The nanobody covers a surface formed by two helical stretches and their neighbouring loops on the target, a DNA-binding protein and putative transcriptional regulator from Alphaproteobacteria. The patch mixes hydrophobic side chains and exposed backbone with charged residues.

The target's sequence is: MTDFGQRLIQAAQEAVAIARGEAEAGSYVLHRPLVIDMRAIREALGLTQDAFAARYRVPLETVRNLEQGRAQPDPAMQAYLTVISREPEIVRRVLETA

The starting nanobody is: EVQLVESGGGLVQAGGSLRLSCVASGITISGLRLAWYRQPPGNERDWVATIYRTETRYADSVKGRFTVSRDNAKNTLYLQMNSLEPEDTATYYCWDLRNLIWGQGTLVTVSS

Predicted structure:
Amino acid sequence: MTDFGQRLIQAAQEAVAIARGEAEAGSYVLHRPLVIDMRAIREALGLTQDAFAARYRVPLETVRNLEQGRAQPDPAMQAYLTVISREPEIVRRVLETA
Amino acid sequence: EVQLVESGGGLVQAGGSLRLSCVASGITISGLRLAWYRQPPGNERDWVATIYRTETRYADSVKGRFTVSRDNAKNTLYLQMNSLEPEDTATYYCWDLRNLIWGQGTLVTVSS
């Protein structure tokens, strides 16, 4: 039980650091800077746009705009999408009990 | 340094088979959700397959012909591709969904 919340917090902290381009001293950002691919995340999880929007409480129009390239995710959305990709079952459970 | 390196691509005739490998370094693939994608020439990158624990899922276009697997001891993800068609021609990438890391890609060309 206690490990559940710690894993989620750790994933969020790591996602924020990645989204900001921050790294530990001596670490390097290689030739592939992090780019959040909404469609890749959703498809790898096996979800339609409608199902993803409902499960993770992201407005459907936002999902569509991100996938169409009409919008870019801001840092908070990038962090959230990273947390979802990292711990999709944990996020789903948390949101179901909220 | 964290890397994913794909290999095993090449030229093959239609109906043939290839096995692609994705070797990870700097991370352990045990417990990761890993995927294969492909990018046909001049087109967007398309999802091919995902593996998580023992669960596998496949795009309809490859279902029954491709098999994703992993060997945790070798830190390697595999894609066995059978009954290849010219439409399977693409650069194939492995992707680590948990850490959002892409490999460099390996080119598969299927001749008719």
């Amino acid at each position: 039980m206690t490990d559940f919340g710690q894993r989620l917090i750790q994933a969020a902290q790591e996602a924020v650091a990645i989204a900001r381009g921050e790294a530990e001293a001596g670490s390097y950002v290689l030739h592939r800077p992090l780019v959040i691919d909404m469609r890749a995340i959703r498809e790898a999880l096996g979800l339609t746009q409608d199902a993803f929007a409902a499960r993770y409480r992201v407005p459907l129009e936002t999902v569509r705009n991100l996938e169409q390239g009409r919008a870019q995710p801001d840092p908070a959305m990038q962090a959230y999408l990273t947390v979802i990709s990292r711990e999709p079952e944990i996020v789903r459970r948390v949101l179901e009990t909220a | 340094e964290v890397q994913l390196v794909e290999s095993g691509g090449g030229l093959v005739q239609a109906g043939g088979s290839l096995r692609l490998s994705c070797v990870a370094s700097g991370i352990t693939i045990s417990g990761l959700r890993l995927a294969w994608y492909r990018q046909p020439p001049g087109n967007e990158r398309d999802w091919v397959a995902t593996i998580y624990r023992t669960e596998t899922r496949y795009a309809d276009s490859v279902k029954g012909r491709f098999t994703v697997s992993r060997d945790n001891a070798k830190n390697t993800l595999y894609l066995q591709m059978n009954s290849l068609e010219p439409e399977d021609t693409a650069t194939y990438y492995c992707w680590d969904l948990r850490n959002l890391i892409w490999g460099q890609g390996t080119l598969v060309t299927v001749s008719s």

All structures and outcomes here are computed predictions, not measurements. Residues are numbered sequentially along each chain, not by an antibody scheme. Each variant is made from, and compared with, the best design so far, called the incumbent.

Is the binder's Tyr52Phe variant an improvement or a regression? Neither: its predicted binding is on par, and the starting design remains the incumbent. This CDR2 position makes no steady contact with the target as either residue, so the lost hydroxyl probably has little role at the interface.

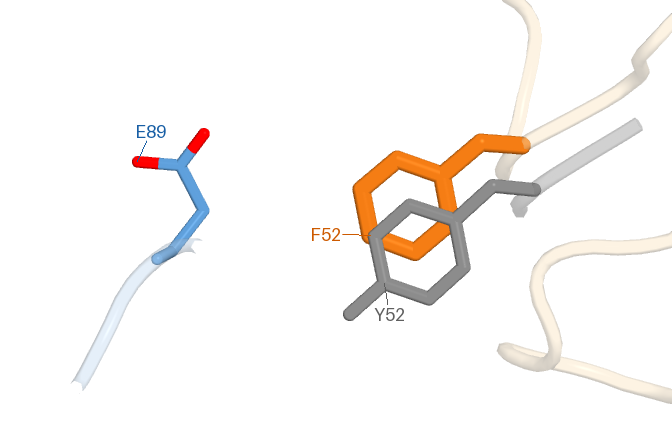
Tyr52Phe is shown with the old side chain in gray, the new one in orange and target Glu89 in blue. The close-ups each come from a single predicted structure, whose polar contacts are dashed; the text follows the consensus of the predictions, so the two can differ.

True or false: Thr50Arg weakens predicted binding. True, and the edit is dropped. Thr50, in CDR2, hydrogen-bonds to the backbone of target Ala44, whereas the arginine variant cannot be placed reliably. A site suited to a short polar side chain may lack room for a long, charged one.

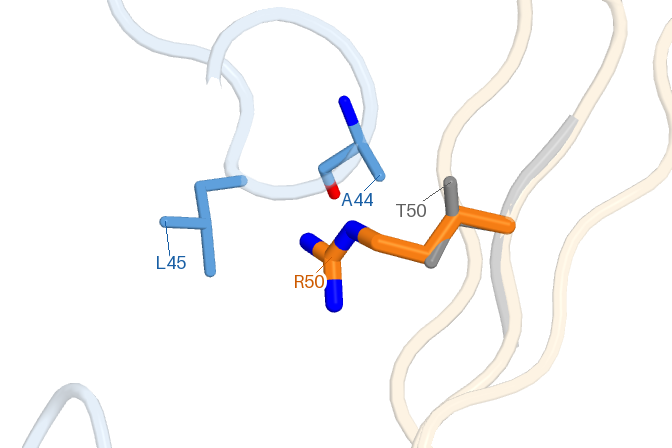
The Thr50Arg variant is laid onto the earlier design's pose, with target Ala44 and Leu45.

Is Arg33Ile any cause for concern? No, it seems to leave predicted binding alone, and the incumbent stays. In CDR1, Arg33 rests against target Leu45, while isoleucine meets target Pro88. Binder Arg57 also gains a hydrogen bond to the backbone of target Leu45, and binder Trp95 gains contact with target Ala44, but these additions bring no clear advantage.

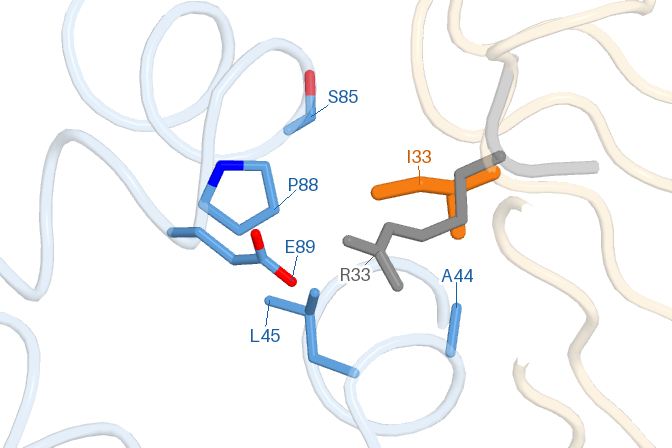
Arg33Ile is shown with target Ala44, Leu45, Ser85, Pro88 and Glu89.

What is the net effect of Arg98Asp? A loss in predicted binding. Arg98, in CDR3, lies against target Arg86 and forms a salt bridge with target Glu87, but sits near the like charges of target Arg7 and Arg86. Although a negative charge might seem to suit those arginines, the variant has no dependable pose. Aspartate may be too short to pack there, and target Glu87 could repel it.

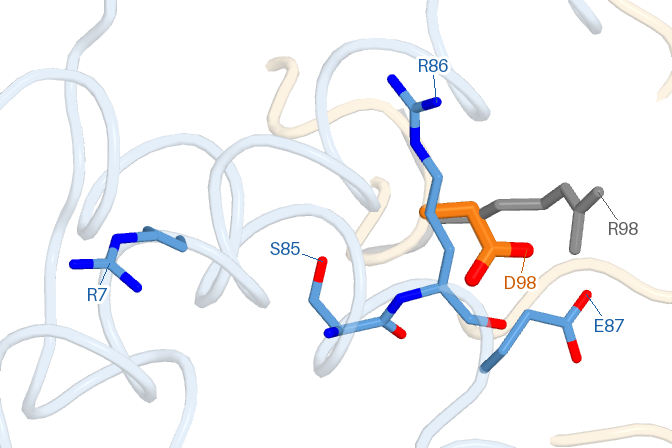
Arg98Asp is shown with target Arg7, Ser85, Arg86 and Glu87.

Tighter or looser binding after Arg98Tyr? Tighter, by prediction, and this variant becomes the incumbent. Tyrosine gives up the salt bridge but still lies against target Arg86, now with a backbone hydrogen bond to it as well. A neutral ring plausibly offers that arginine a flat surface without charge repulsion.

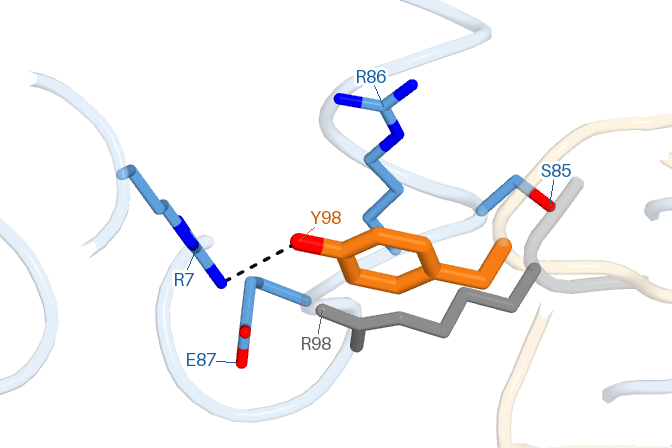
Arg98Tyr is shown with target Arg7, Ser85, Arg86 and Glu87.

Does Arg57Ile improve on the incumbent or fall behind it? Neither: modelled binding is about the same, so arginine stays. In CDR2, Arg57 hydrogen-bonds to the backbone of target Ala44 and lies along target Leu45 and Gly46, at a helix end. Isoleucine only grazes these residues, and binder Leu100 loses contact with target Ile41. The contacts do not explain why this is tolerated.

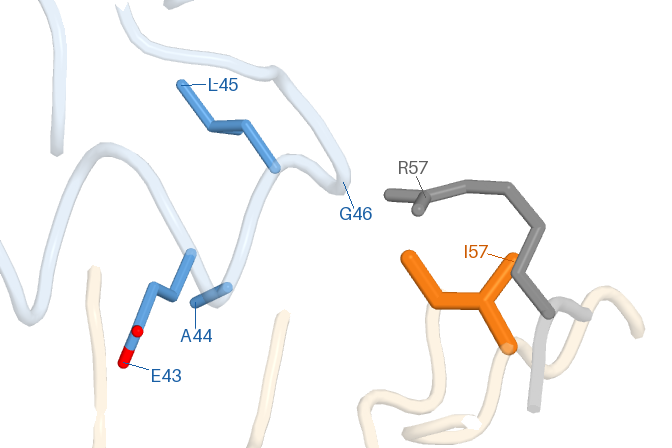
Arg57Ile is shown with target Glu43, Ala44, Leu45 and Gly46.

True or false: Arg57Gly makes the nanobody a weaker binder. True, according to the prediction. Arginine's hydrogen bond and packing at the target's helix end disappear, and glycine makes no lasting contact in their place. Lost reach is a likely cause, and added backbone flexibility may contribute.

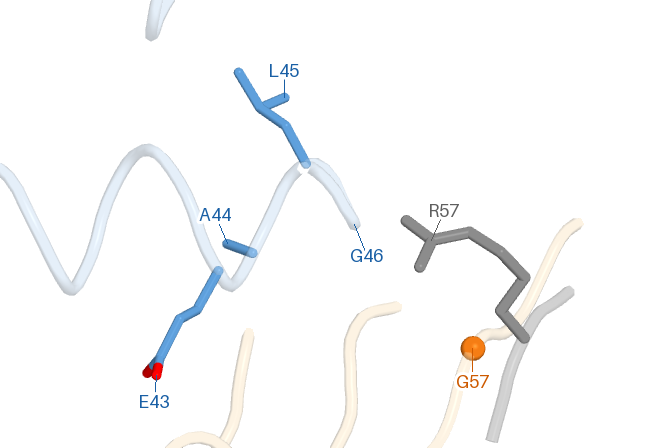
Arg57Gly is shown with target Glu43, Ala44, Leu45 and Gly46.

Is there any reason to worry about Leu97Phe? Yes, binding is predicted to worsen. This CDR3 residue keeps its contact with target Ala44 and its backbone hydrogen bond to target Ser85, and the ring adds packing against that serine. Binder Tyr98 and Trp102 gain contacts with target Glu14 and Asp37, respectively. However, binder Trp95 loses target Ala40 and Ile41, binder Leu100 also loses Ile41, and binder Arg53 nears the like charge of target Arg7. The bulkier ring seems to unsettle its neighbours.

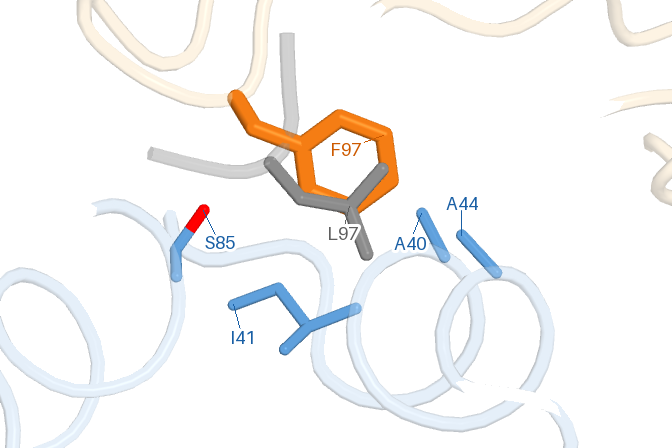
Leu97Phe is shown with target Ala40, Ile41, Ala44 and Ser85.

What is the net effect of giving the incumbent Leu97Lys? A large loss in predicted binding. Where leucine sits against target Ala44 and bonds through its backbone to target Ser85, lysine yields no trustworthy arrangement. Burying a charge on this largely hydrophobic patch is probably costly.

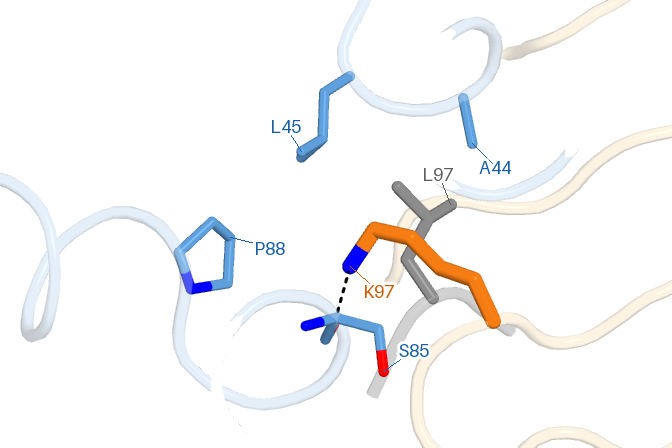
Leu97Lys is shown with target Ala44, Leu45, Ser85 and Pro88.

Tighter or looser after Leu100Val? Looser, as modelled. Leu100, in CDR3, touches target Ile41, whereas valine touches target Ile36. The nanobody shifts, and its Arg45 loses a backbone hydrogen bond to target Arg39. The shorter side chain may be unable to fill leucine's place.

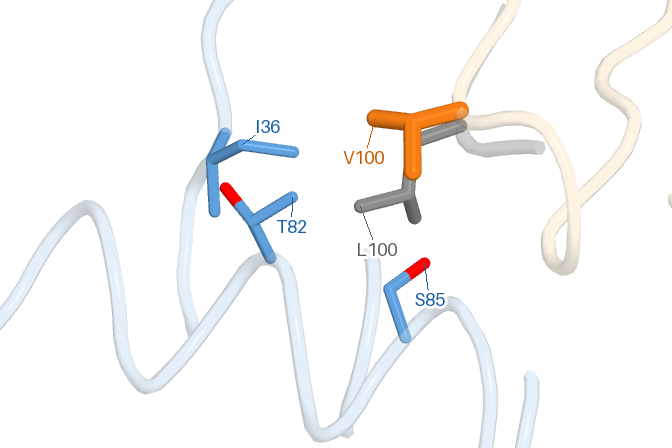
Leu100Val is shown with the old binder laid onto the new pose, beside target Ile36, Thr82 and Ser85.

Is Tyr98Met an improvement or a regression? A large regression in predicted binding. Tyrosine has packing and a backbone hydrogen bond with target Arg86, while the methionine variant cannot be positioned with confidence. This suggests that a neutral side chain is not enough and that the flat ring matters.

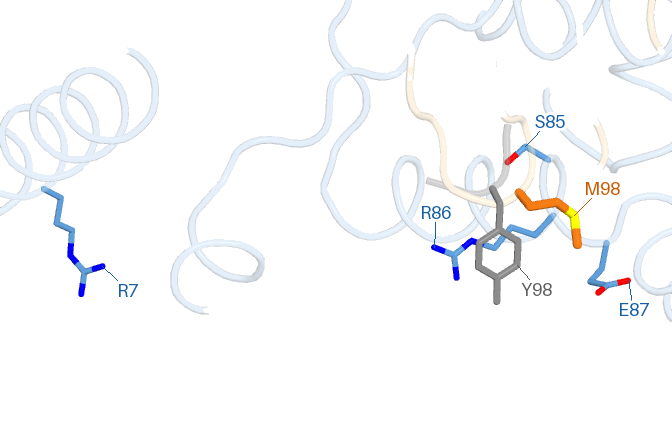
Tyr98Met is shown with target Arg7, Ser85, Arg86 and Glu87.

True or false: Arg57Tyr weakens binding. True, it is computed to be weaker. Tyrosine keeps none of arginine's hold on target Ala44, Leu45 and Gly46. The nanobody also moves, and its Leu100 parts from target Ile41. A rigid ring may fit this helix end poorly.

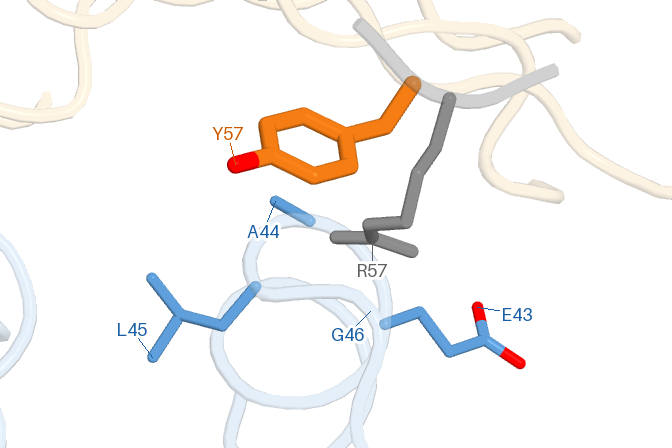
Arg57Tyr is shown with target Glu43, Ala44, Leu45 and Gly46.

Should Arg57Val give us pause? Yes, binding is expected to worsen. Valine makes no steady contact where arginine engages the target's helix end. The tolerated isoleucine is one carbon larger and still brushes that surface, so keeping at least some reach may matter.

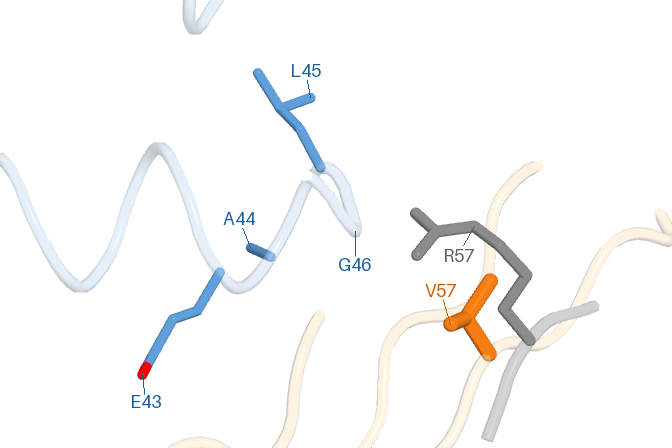
Arg57Val is shown with target Glu43, Ala44, Leu45 and Gly46.

What does Leu100Ile do on balance? It brings a net loss in predicted binding. Isoleucine settles against target Thr82 and Ser85 instead of Ile41, and binder Trp47 loses contact with target Ala44. Since leucine and isoleucine are isomers, shape is the likely issue: like valine, isoleucine branches next to the backbone.

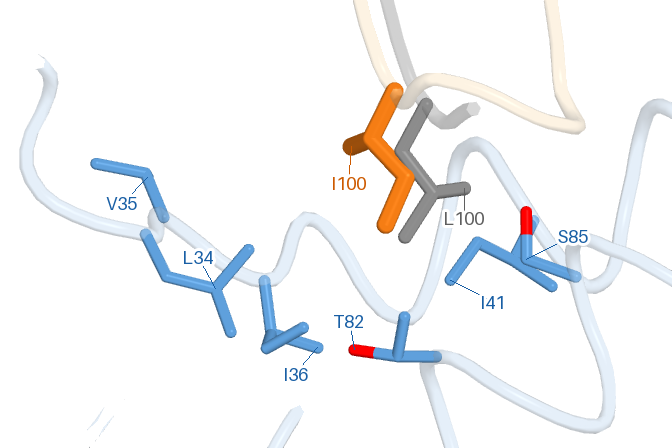
Leu100Ile is shown with target Leu34, Val35, Ile36, Ile41, Thr82 and Ser85.

Tighter or looser after Leu100His? Tighter, by prediction, and the edit joins Tyr98 in a new incumbent. Histidine preserves the contact with target Ile41 and adds a hydrogen bond to target Ser85. Its ring can both pack and hydrogen-bond, which appears to suit this meeting of hydrophobic and polar surface.

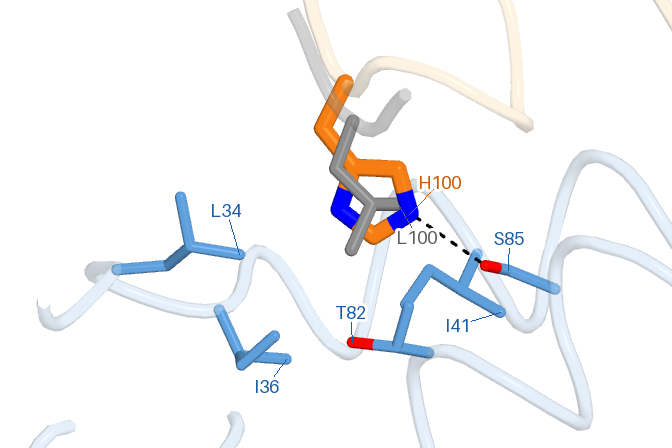
Leu100His is shown with target Leu34, Ile36, Ile41, Thr82 and Ser85.

Is Tyr98Trp an improvement or a regression? An improvement in predicted binding, and it is carried forward. Like tyrosine, tryptophan lies against target Arg86 and makes a backbone hydrogen bond to it. The unchanged contacts do not explain the gain, though a broader ring may cover the arginine better.

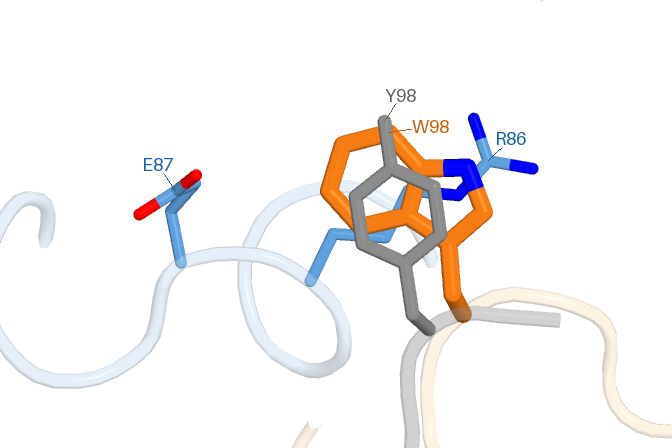
Tyr98Trp is shown with target Arg86 and Glu87.

The best design overall is Arg98Trp/Leu100His. It is predicted to bind far better than the starting nanobody, with moderate confidence in the modelled interface.

Its sequence is: EVQLVESGGGLVQAGGSLRLSCVASGITISGLRLAWYRQPPGNERDWVATIYRTETRYADSVKGRFTVSRDNAKNTLYLQMNSLEPEDTATYYCWDLWNHIWGQGTLVTVSS

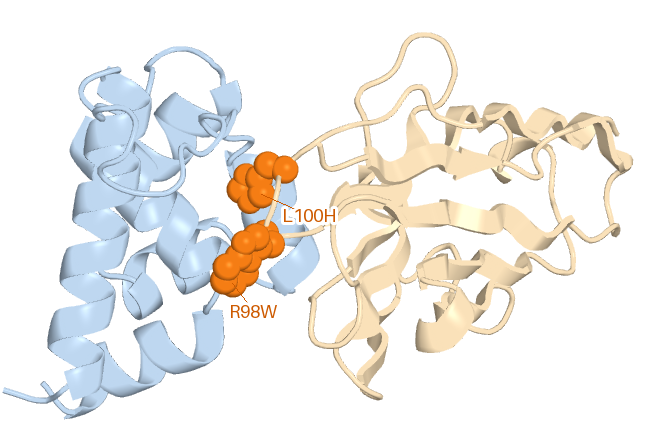
The final complex shows the target in pale blue and the binder in pale orange, with binder Trp98 and His100 as orange spheres.

For this target, the predictions favor a binder whose CDR3 fits closely between the helical stretches. Binder position 98 does best with an aromatic ring against target Arg86, tryptophan ahead of tyrosine. Position 100 favors histidine, which touches target Leu34 and Ile41 while bonding to Ser85, and position 97 favors leucine against target Ala44 and Leu45. In CDR2, the short Thr50 and the long Arg57 both bond to the backbone of target Ala44, though isoleucine is tolerated at 57.

The modelled interface also rests on binder Tyr37, Trp47, Trp95 and Trp102 along the target helix from Ala40 to Ala44, and on salt bridges from binder Glu44 and Asp46 to target Arg39, although no variant tests these positions. Binder positions 33 and 52 accept the single edit tried at each. The predictions disfavor arginine at binder position 50; glycine, valine or tyrosine at 57; phenylalanine and especially lysine at 97; aspartate or methionine at 98; and side chains that branch next to the backbone at 100.